Side-chain changes in a minibinder against a phage DUF3168 protein

The target is a DUF3168 domain-containing protein from an unclassified member of the Caudoviricetes, the tailed phages.

Target sequence: MADHEDAFFAHVTGNAAFAALASDRLYPVDFPQRPVYPAAVYQVAGGQHLFSQGGSSGLARKRLQVDCYAEDYDTMKALAGAVIDACHGFKGFVAIPDSDPVEVQGLFCTMEHDAPESRARESGPKVRRRTLEFAVWA

The site lies mostly on the target's strands, where hydrophobic Phe108 and Trp137 are accompanied by polar Thr110, positive Arg61 and Arg63, and negative Glu112 and Glu133. Loops carrying Ser57, His88 and Lys91 also contribute, as does Ile84 in a helix.

The binder is a helical protein of 63 residues, starting from this sequence: MKDFVNEFAKFMSIMGGISAEELKEAFDKAPDKEEFKKKFREEVLEEFGFYAEELDYILRKNQ

Predicted complex (target, then binder):
């Protein structure tokens, strides 16, 4: 059964601006060996609220962290912008291959920040990184 | 932020509940505008489970 992570993946990688920069290089939790940049990783974010609760609507709020990487600042900025533009303010059904569509009741960027230039992998190139957080109701 | 109602308009249009027109009417009728803004904001934070800075970011990004 597809869930909000599957919907996030499909929605972002289906976005033309994201795809033009990174193809389908959106990875859960960690990069594969020898990553190609630009690329992003996403994961369930925890720890901002001690206990996450649904509002009066009964929908559970979930959090996603997305780290957008590229070897230069302008490309990294464009990739993060594409993710934000695809996601912020989105509500709707997301088609999932070989599954029923997932309904996203709302999706908003709640934070962004840049990390110092560093290596995403110990032996890889130095990269630029922008971290995004999203609230999602699905 | 120039207008309280406009600040929340996109967020409310997506998440539902009160319309921008209804919010404007209620705000215009409120005897204490600043108290109204404060209480409305607190209700949104509680309803959707936000930290204050998360909501502030969302509203800025909607502008």
């Amino acid at each position: 059964m597809a869930d909000h992570e599957d919907a996030f993946f499909a929605h972002v990688t289906g976005n033309a601006a994201f795809a033009a920069l990174a193809s389908d290089r959106l990875y859960p939790v960690d990069f594969p060996q020898r990553p190609v940049y630009p690329a992003a990783v996403y994961q369930v974010a925890g720890g901002q609220h001690l206990f996450s609760q649904g509002g009066s609507s009964g929908l559970a709020r979930k959090r996603l962290q997305v780290d957008c990487y590229a070897e230069d600042y302008d490309t990294m900025k464009a990739l993060a912008g594409a993710v934000i533009d695809a996601c912020h303010g989105f509500k709707g059904f997301v088609a999932i291959p070989d599954s029923d569509p997932v309904e996203v009741q709302g999706l908003f960027c709640t934070m962004e920040h840049d990390a110092p230039e560093s290596r995403a992998r110990e032996s890889g190139p130095k990269v630029r990184r922008r971290t995004l957080e999203f609230a999602v109701w699905a | 932020m120039k207008d309280f109602v406009n600040e929340f308009a996109k967020f409310m249009s997506i998440m539902g509940g009160i319309s921008a027109e209804e919010l404007k009417e209620a705000f215009d009728k409120a005897p204490d505008k600043e108290e109204f803004k404060k209480k409305f904001r607190e209700e949104v934070l509680e309803e959707f489970g936000f930290y204050a800075e998360e909501l502030d970011y969302i509203l800025r990004k909607n502008q």

All structures and binding outcomes here are computed, not measured. Each mutant is built on, and compared with, the best design so far, called the baseline. The first baseline is the starting design, which the calculation cannot place reliably on the target.

What happens when the binder receives Y51E and N62S together? The mutant comes out ahead in the prediction, and both changes enter the baseline. The binder now takes a defined position, with Ser62 in its fourth helix hydrogen bonding to target His88. Its Glu51, in a loop, makes no lasting contact with the target. The hydrogen bond is a plausible explanation, but the effects of the two changes cannot be separated.

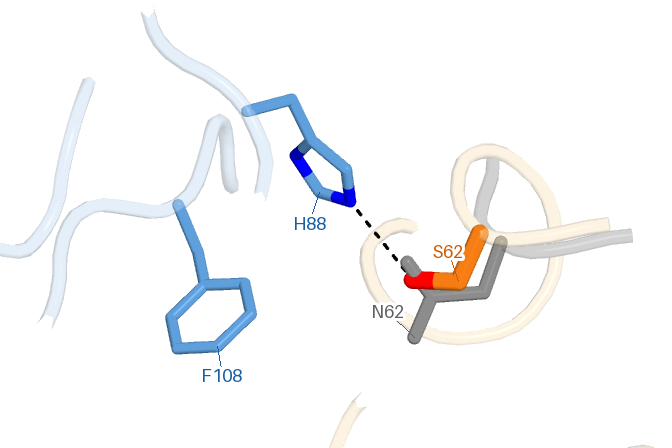
Binder change N62S with target His88 and Phe108, showing the old side chain in gray, the new one in orange and target residues in blue. Throughout, dashed lines are the polar contacts of just the one model drawn; some don't hold up in repeat predictions, and the text doesn't count them.

How does this baseline respond to F11V with E54D? Predicted binding is greatly reduced, and the binder's placement becomes uncertain. In the baseline, Phe11 of the first helix rests on target Phe108. Glu54 of the fourth helix forms a salt bridge with target Arg61 and lies against Thr110, close to the like charge of target Glu133. Both replacements are shorter, so either may fall short of its partner.

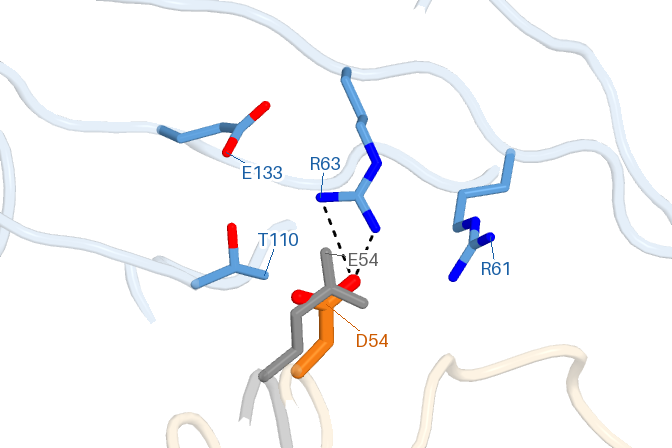
Binder change E54D with target Arg61, Arg63, Thr110 and Glu133.

Does pairing I14Y with Y57H help or hurt? It is expected to hurt badly, and no dependable complex emerges. Binder Ile14, in the first helix, normally fits against target Gly89, Lys91 and Phe108. Binder Tyr57, in the fourth, lies along the target strand from Cys109 to Glu112 and hydrogen bonds to that glutamate. Tyrosine might crowd the first spot, or histidine might suit the second poorly.

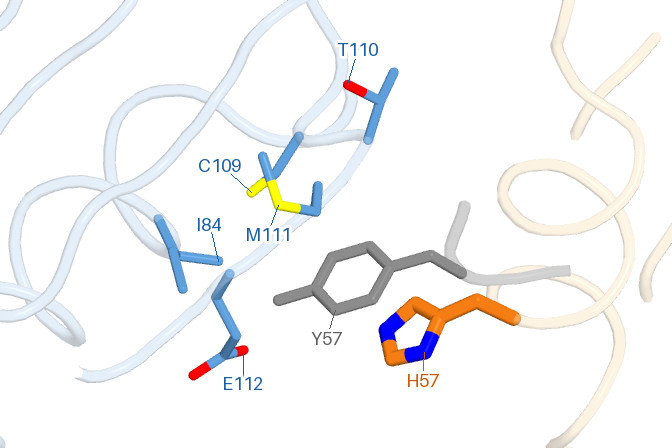
Y57H laid onto the baseline pose, with target Ile84 and Cys109 through Glu112.

What if E54D is combined with E46Q? The calculation strongly disfavors this mutant and cannot settle where it sits. Binder Glu46, in the third helix, only grazes target Gly55 and Ser56, whereas Glu54 holds the salt bridge to target Arg61. Having appeared in two poor mutants, the shortened acid is the likelier cause, although neither tests it alone.

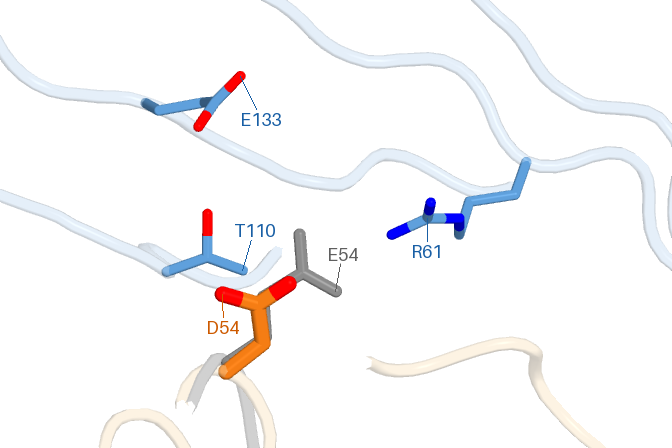
E54D on the binder, beside target Arg61, Thr110 and Glu133.

Suppose two glutamates become aromatic, through E47Y and E54W: how does the binder fare? It comes out far behind in the prediction, without a credible bound arrangement. In the baseline, Glu47 of the third helix touches target Ser57 and hydrogen bonds to its backbone. Tyrosine may disturb that loop contact, while tryptophan at binder position 54 cannot form a salt bridge with target Arg61. Either could account for the loss.

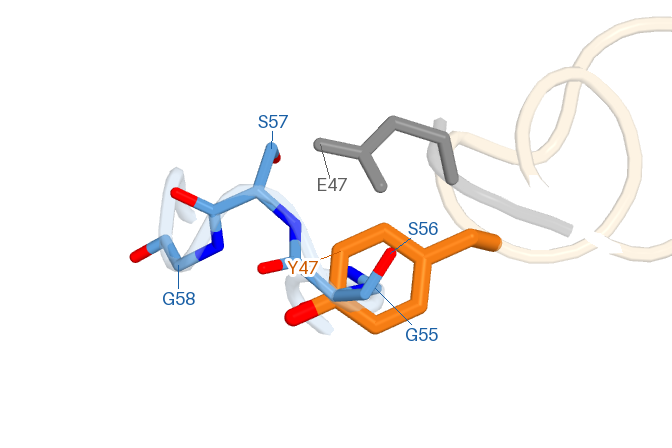
E47Y overlaid on the baseline pose, with target Gly55 through Gly58.

What do I14Y and E54L do together? They sharply reduce predicted binding and leave the docking unresolved. Leucine is roughly the size of glutamate but offers target Arg61 no opposite charge. Tyrosine again puts a large ring where binder Ile14 fits between the target's loop and Phe108. With two interface positions altered, the blame cannot be assigned.

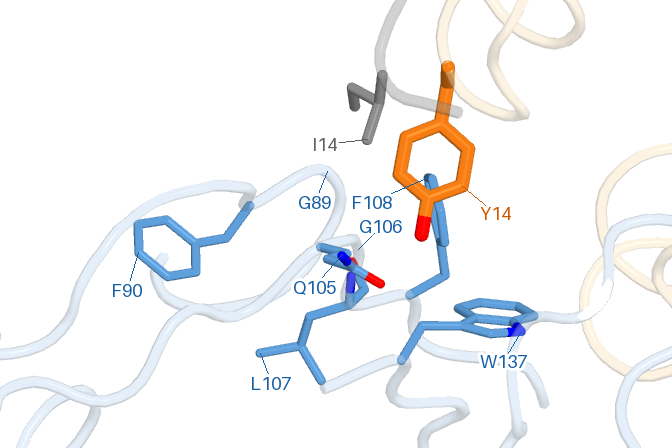
I14Y placed on the baseline pose, with target residues including Gly89, Phe90, Phe108 and Trp137.

What follows from reversing a single charge with K61D? The mutant is heavily disfavored by the calculation, which loses confidence in its position. Binder Lys61, in the fourth helix, leans on target His88 and forms a salt bridge with target Glu112. Aspartate is much shorter and carries the same charge as that glutamate, so the result suggests a need for reach, positive charge or both.

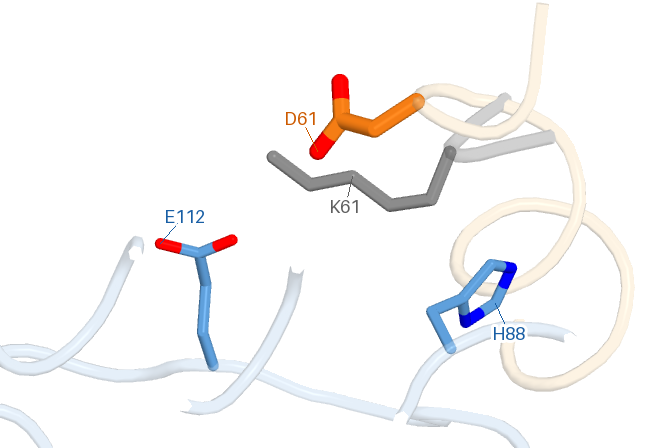
K61D superimposed on the baseline pose, with target His88 and Glu112.

How does a mutant carrying K10H and Y57W compare? It falls far behind in the prediction, with no trustworthy binding mode. Binder Lys10, in the first helix, merely brushes target His88 and Gly89, while Tyr57 lies well within the interface. Tryptophan adds bulk there and lacks tyrosine's hydroxyl for bonding to target Glu112. That may matter, but a cost from K10H cannot be excluded.

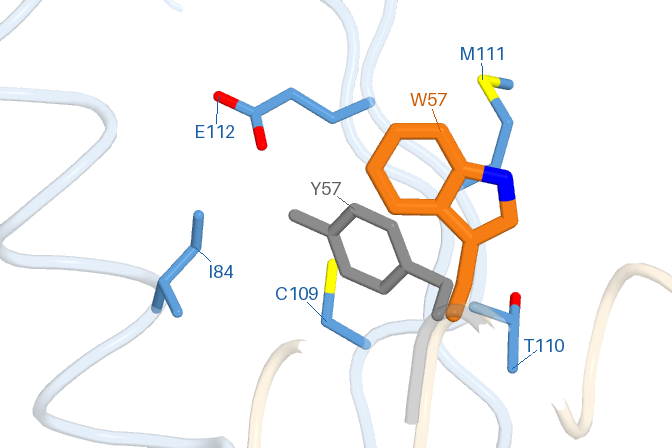
Binder change Y57W with target Ile84 and Cys109 through Glu112.

What is the effect of E54T by itself? Predicted binding drops steeply, and the complex is no longer well defined. Threonine remains polar, but it is short and neutral and cannot reproduce the salt bridge to target Arg61. This isolated change shows that binder Glu54 matters to the prediction. Its attraction to the arginine presumably outweighs any repulsion from target Glu133.

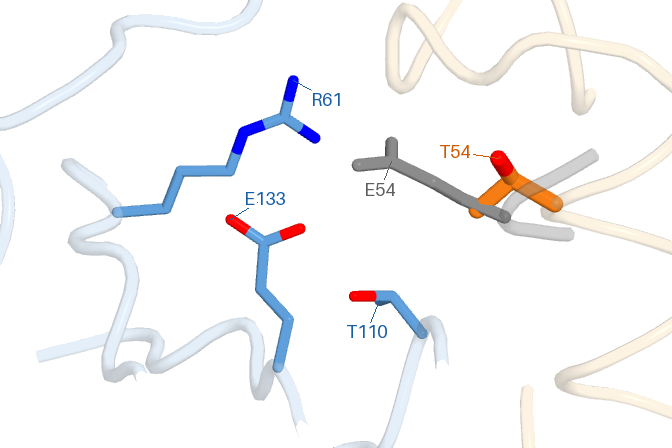
E54T on the binder, with target Arg61, Thr110 and Glu133.

And what of I14S alone? It is expected to hurt greatly, leaving the binder without a reliable position. Binder Ile14 has a backbone hydrogen bond with target Lys91, which serine could in principle keep. A small polar side chain cannot, however, match isoleucine's packing against target Gly89, Lys91 and Phe108, so lost hydrophobic contact is the likely reason.

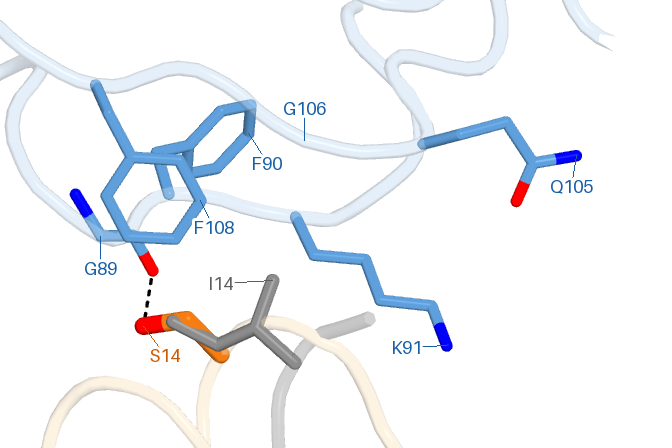
Binder change I14S with target residues including Gly89, Lys91 and Phe108.

Where does Y57T leave the design? Predicted binding is essentially unchanged, and the baseline keeps tyrosine. Binder Thr57 gives up the broad contact along the target strand and the hydrogen bond to Glu112, but it touches target Thr110 and hydrogen bonds to its backbone. Meanwhile, binder Lys61 gains packing against target Ile84, Cys109 and Glu112. These gains appear to offset the losses, so an aromatic ring is not essential here.

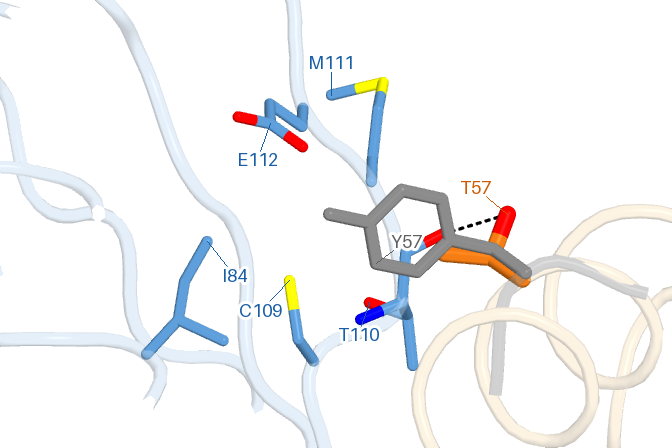
Y57T on the binder, beside target Ile84, Cys109, Thr110, Met111 and Glu112.

What does the calculation make of E46H with Y57R? It strongly disfavors the pair and finds no convincing placement. Binder Glu46 has only a glancing contact to lose, which directs suspicion toward position 57. Arginine might seem a natural partner for target Glu112, yet it may reproduce neither tyrosine's fit nor threonine's, and could repel binder Lys61 one helical turn away. The histidine may also contribute.

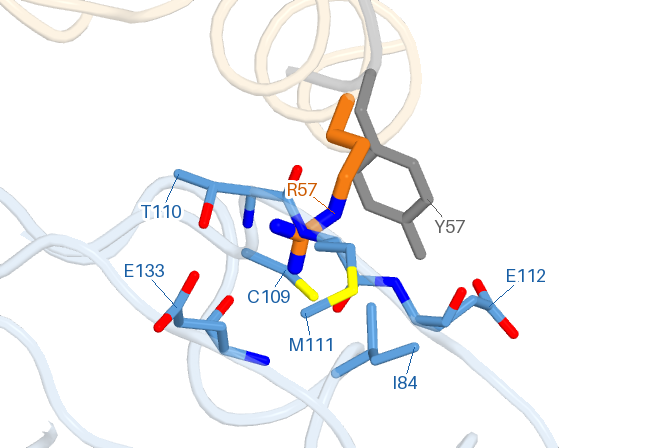
Y57R laid onto the baseline pose, with target residues including Thr110, Glu112 and Glu133.

How do K10H and M15Y, both in the first helix, affect the binder? Predicted binding is much reduced, and its orientation becomes doubtful. Binder Met15 nestles against target Phe108 and Trp137, and a rigid tyrosine ring may fit them less well than a flexible chain does. Binder Lys10 is peripheral, but K10H has now appeared in two poor mutants and cannot be assumed harmless.

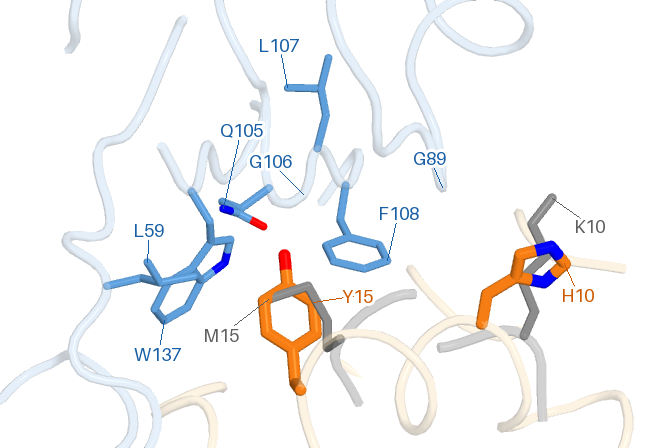
Binder changes M15Y and K10H with target residues including Gly89, Phe108 and Trp137.

What comes of exchanging one hydrophobic residue for another with I58F? The mutant comes out far behind in the prediction and cannot be docked with confidence. Binder Ile58, in the fourth helix, sits against target His88, Phe108 and Thr110, with a backbone hydrogen bond to His88. The larger, flat ring probably does not fit this space, suggesting that shape matters as well as hydrophobicity.

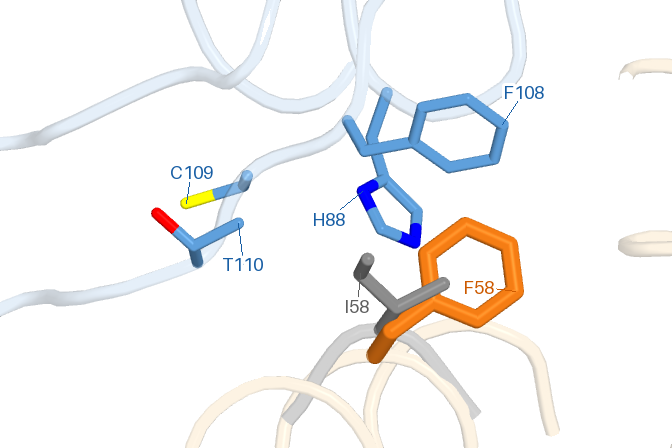
I58F on the binder, with target His88, Phe108, Cys109 and Thr110.

Is the combination of F11M and F48Y favored or disfavored? The calculation disfavors it by a wide margin and yields no secure pose. In the baseline, Phe11 meets target Phe108, and Phe48 of the third helix meets target Trp137. Methionine removes one aromatic pairing, while tyrosine adds a hydroxyl to the other that could be costly to bury. Their separate effects are unknown.

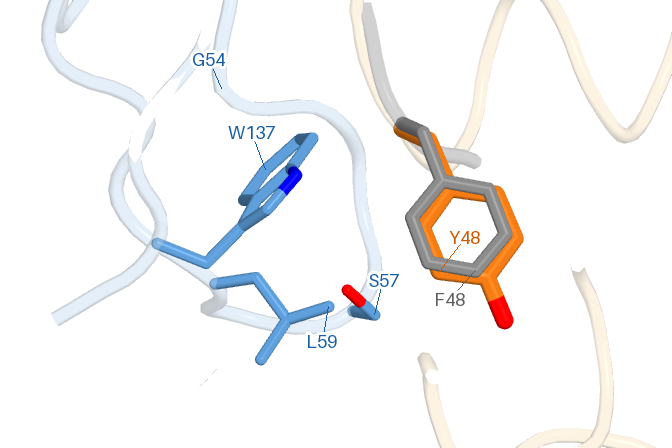
Binder change F48Y with target Gly54, Ser57, Leu59 and Trp137.

What results from Y57N together with I58L? The pair is expected to hurt severely, and the bound geometry is uncertain. Asparagine cannot cover the target strand as binder Tyr57 does, though the threonine mutant shows that a smaller residue can be tolerated. Leucine keeps isoleucine's size but moves its branch, possibly spoiling the fit against target His88, Phe108 and Thr110. Either change, or both, may be responsible.

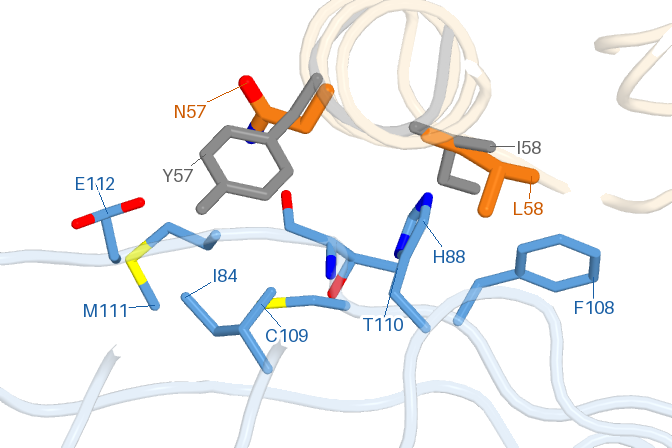
Y57N and I58L overlaid on the baseline pose, with target residues including His88, Phe108, Thr110 and Glu112.

How does M15V perform on its own? Predicted binding is reduced, plainly though less drastically than for the preceding mutant, and the placement is again unreliable. Valine is hydrophobic but probably too short to reach across target Phe108 and Trp137 as binder Met15 does. Its weaker preference for helices could add to the cost.

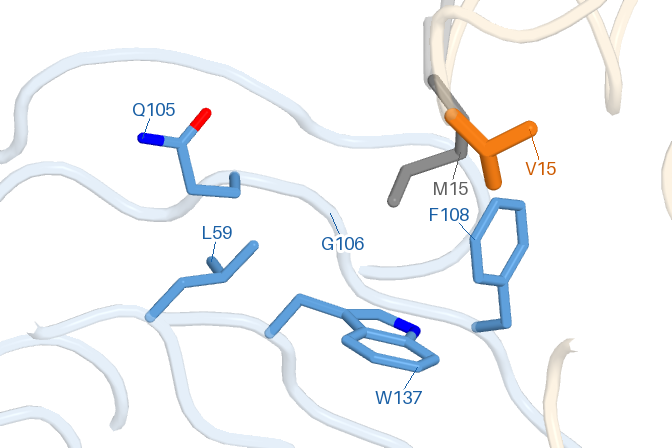
M15V on the binder, with target residues including Leu59, Phe108 and Trp137.

What happens with E46T and K61R? Predicted binding is improved, and both changes are carried into the baseline. Binder Thr46 skims target Gly55 and Ser56 just as glutamate does. The binder's new Arg61 keeps lysine's contact with target His88 and its salt bridge to Glu112, and also reaches target Ile84. Extra packing with the charge preserved is a reasonable explanation, although E46T may share the credit.

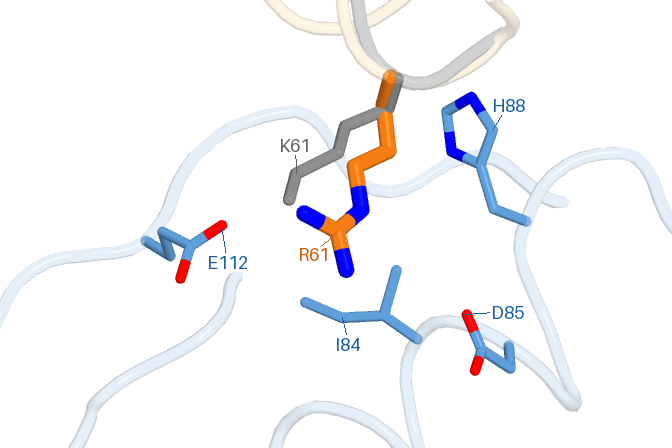
Binder change K61R with target Ile84, Asp85, His88 and Glu112.

What does F50L do to this baseline? The mutant is strongly favored by the calculation, and the change is kept. In a binder loop, Phe50 lies against target Arg61 and Trp137, whereas Leu50 touches only Trp137. Losing a contact does not itself explain so large a gain. One possibility is that the smaller side chain leaves target Arg61 more room to engage its polar partners.

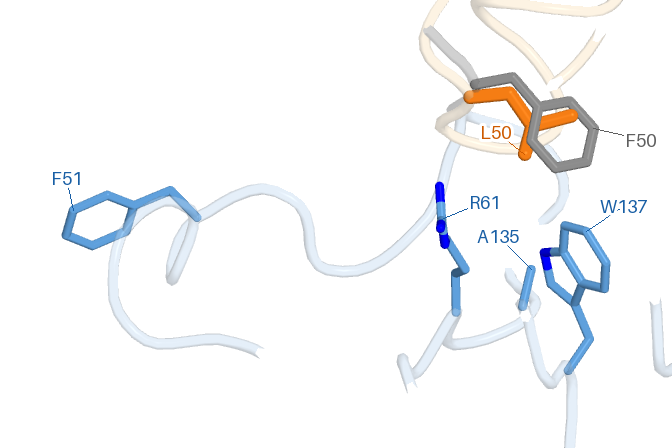
F50L on the binder, with target Phe51, Arg61, Ala135 and Trp137.

The best design overall carries E46T, F50L, Y51E, K61R and N62S. It comes out far ahead of the start in the prediction, with a confidently modelled interface.

Its sequence is: MKDFVNEFAKFMSIMGGISAEELKEAFDKAPDKEEFKKKFREEVLTEFGLEAEELDYILRRSQ

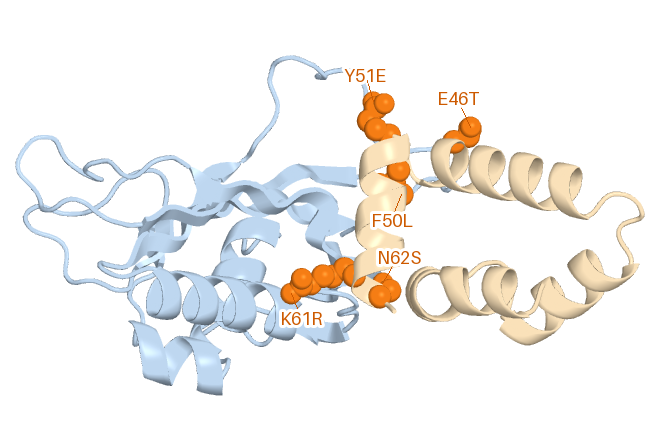
The whole final complex, with the target pale blue, the binder pale orange and side chains that differ from the start as orange spheres.

What, then, does this target want from a binder? The predictions favor closely fitted hydrophobic cover for its aromatic residues. Binder Phe11, Ile14, Met15 and Ile58 gather around target Phe108, while Met15, Phe48 and Leu50 meet target Trp137. Leucine is preferred to phenylalanine at binder position 50. Single changes argue against serine at 14, valine at 15 and phenylalanine at 58, whereas the evidence for keeping Phe11 and Phe48 rests on their contacts and on paired changes.

Around that patch, the predictions favor long side chains of complementary charge. In the final model, binder Glu54 pairs with target Arg61 and Arg63, and binder Arg61 pairs with target Glu112. Every mutant replacing Glu54 falls far behind, as does the one with aspartate at binder position 61, so such changes are best avoided. Binder position 57 accepts tyrosine or threonine, each hydrogen bonding to the target strand in its own way, while the other residues tried there fare poorly, always alongside a second change. The favored design also joins binder Ser62 to target His88, and has backbone hydrogen bonds linking binder Glu47, Phe48 and Gly49 to target Ser57, Trp137 and Arg61, respectively.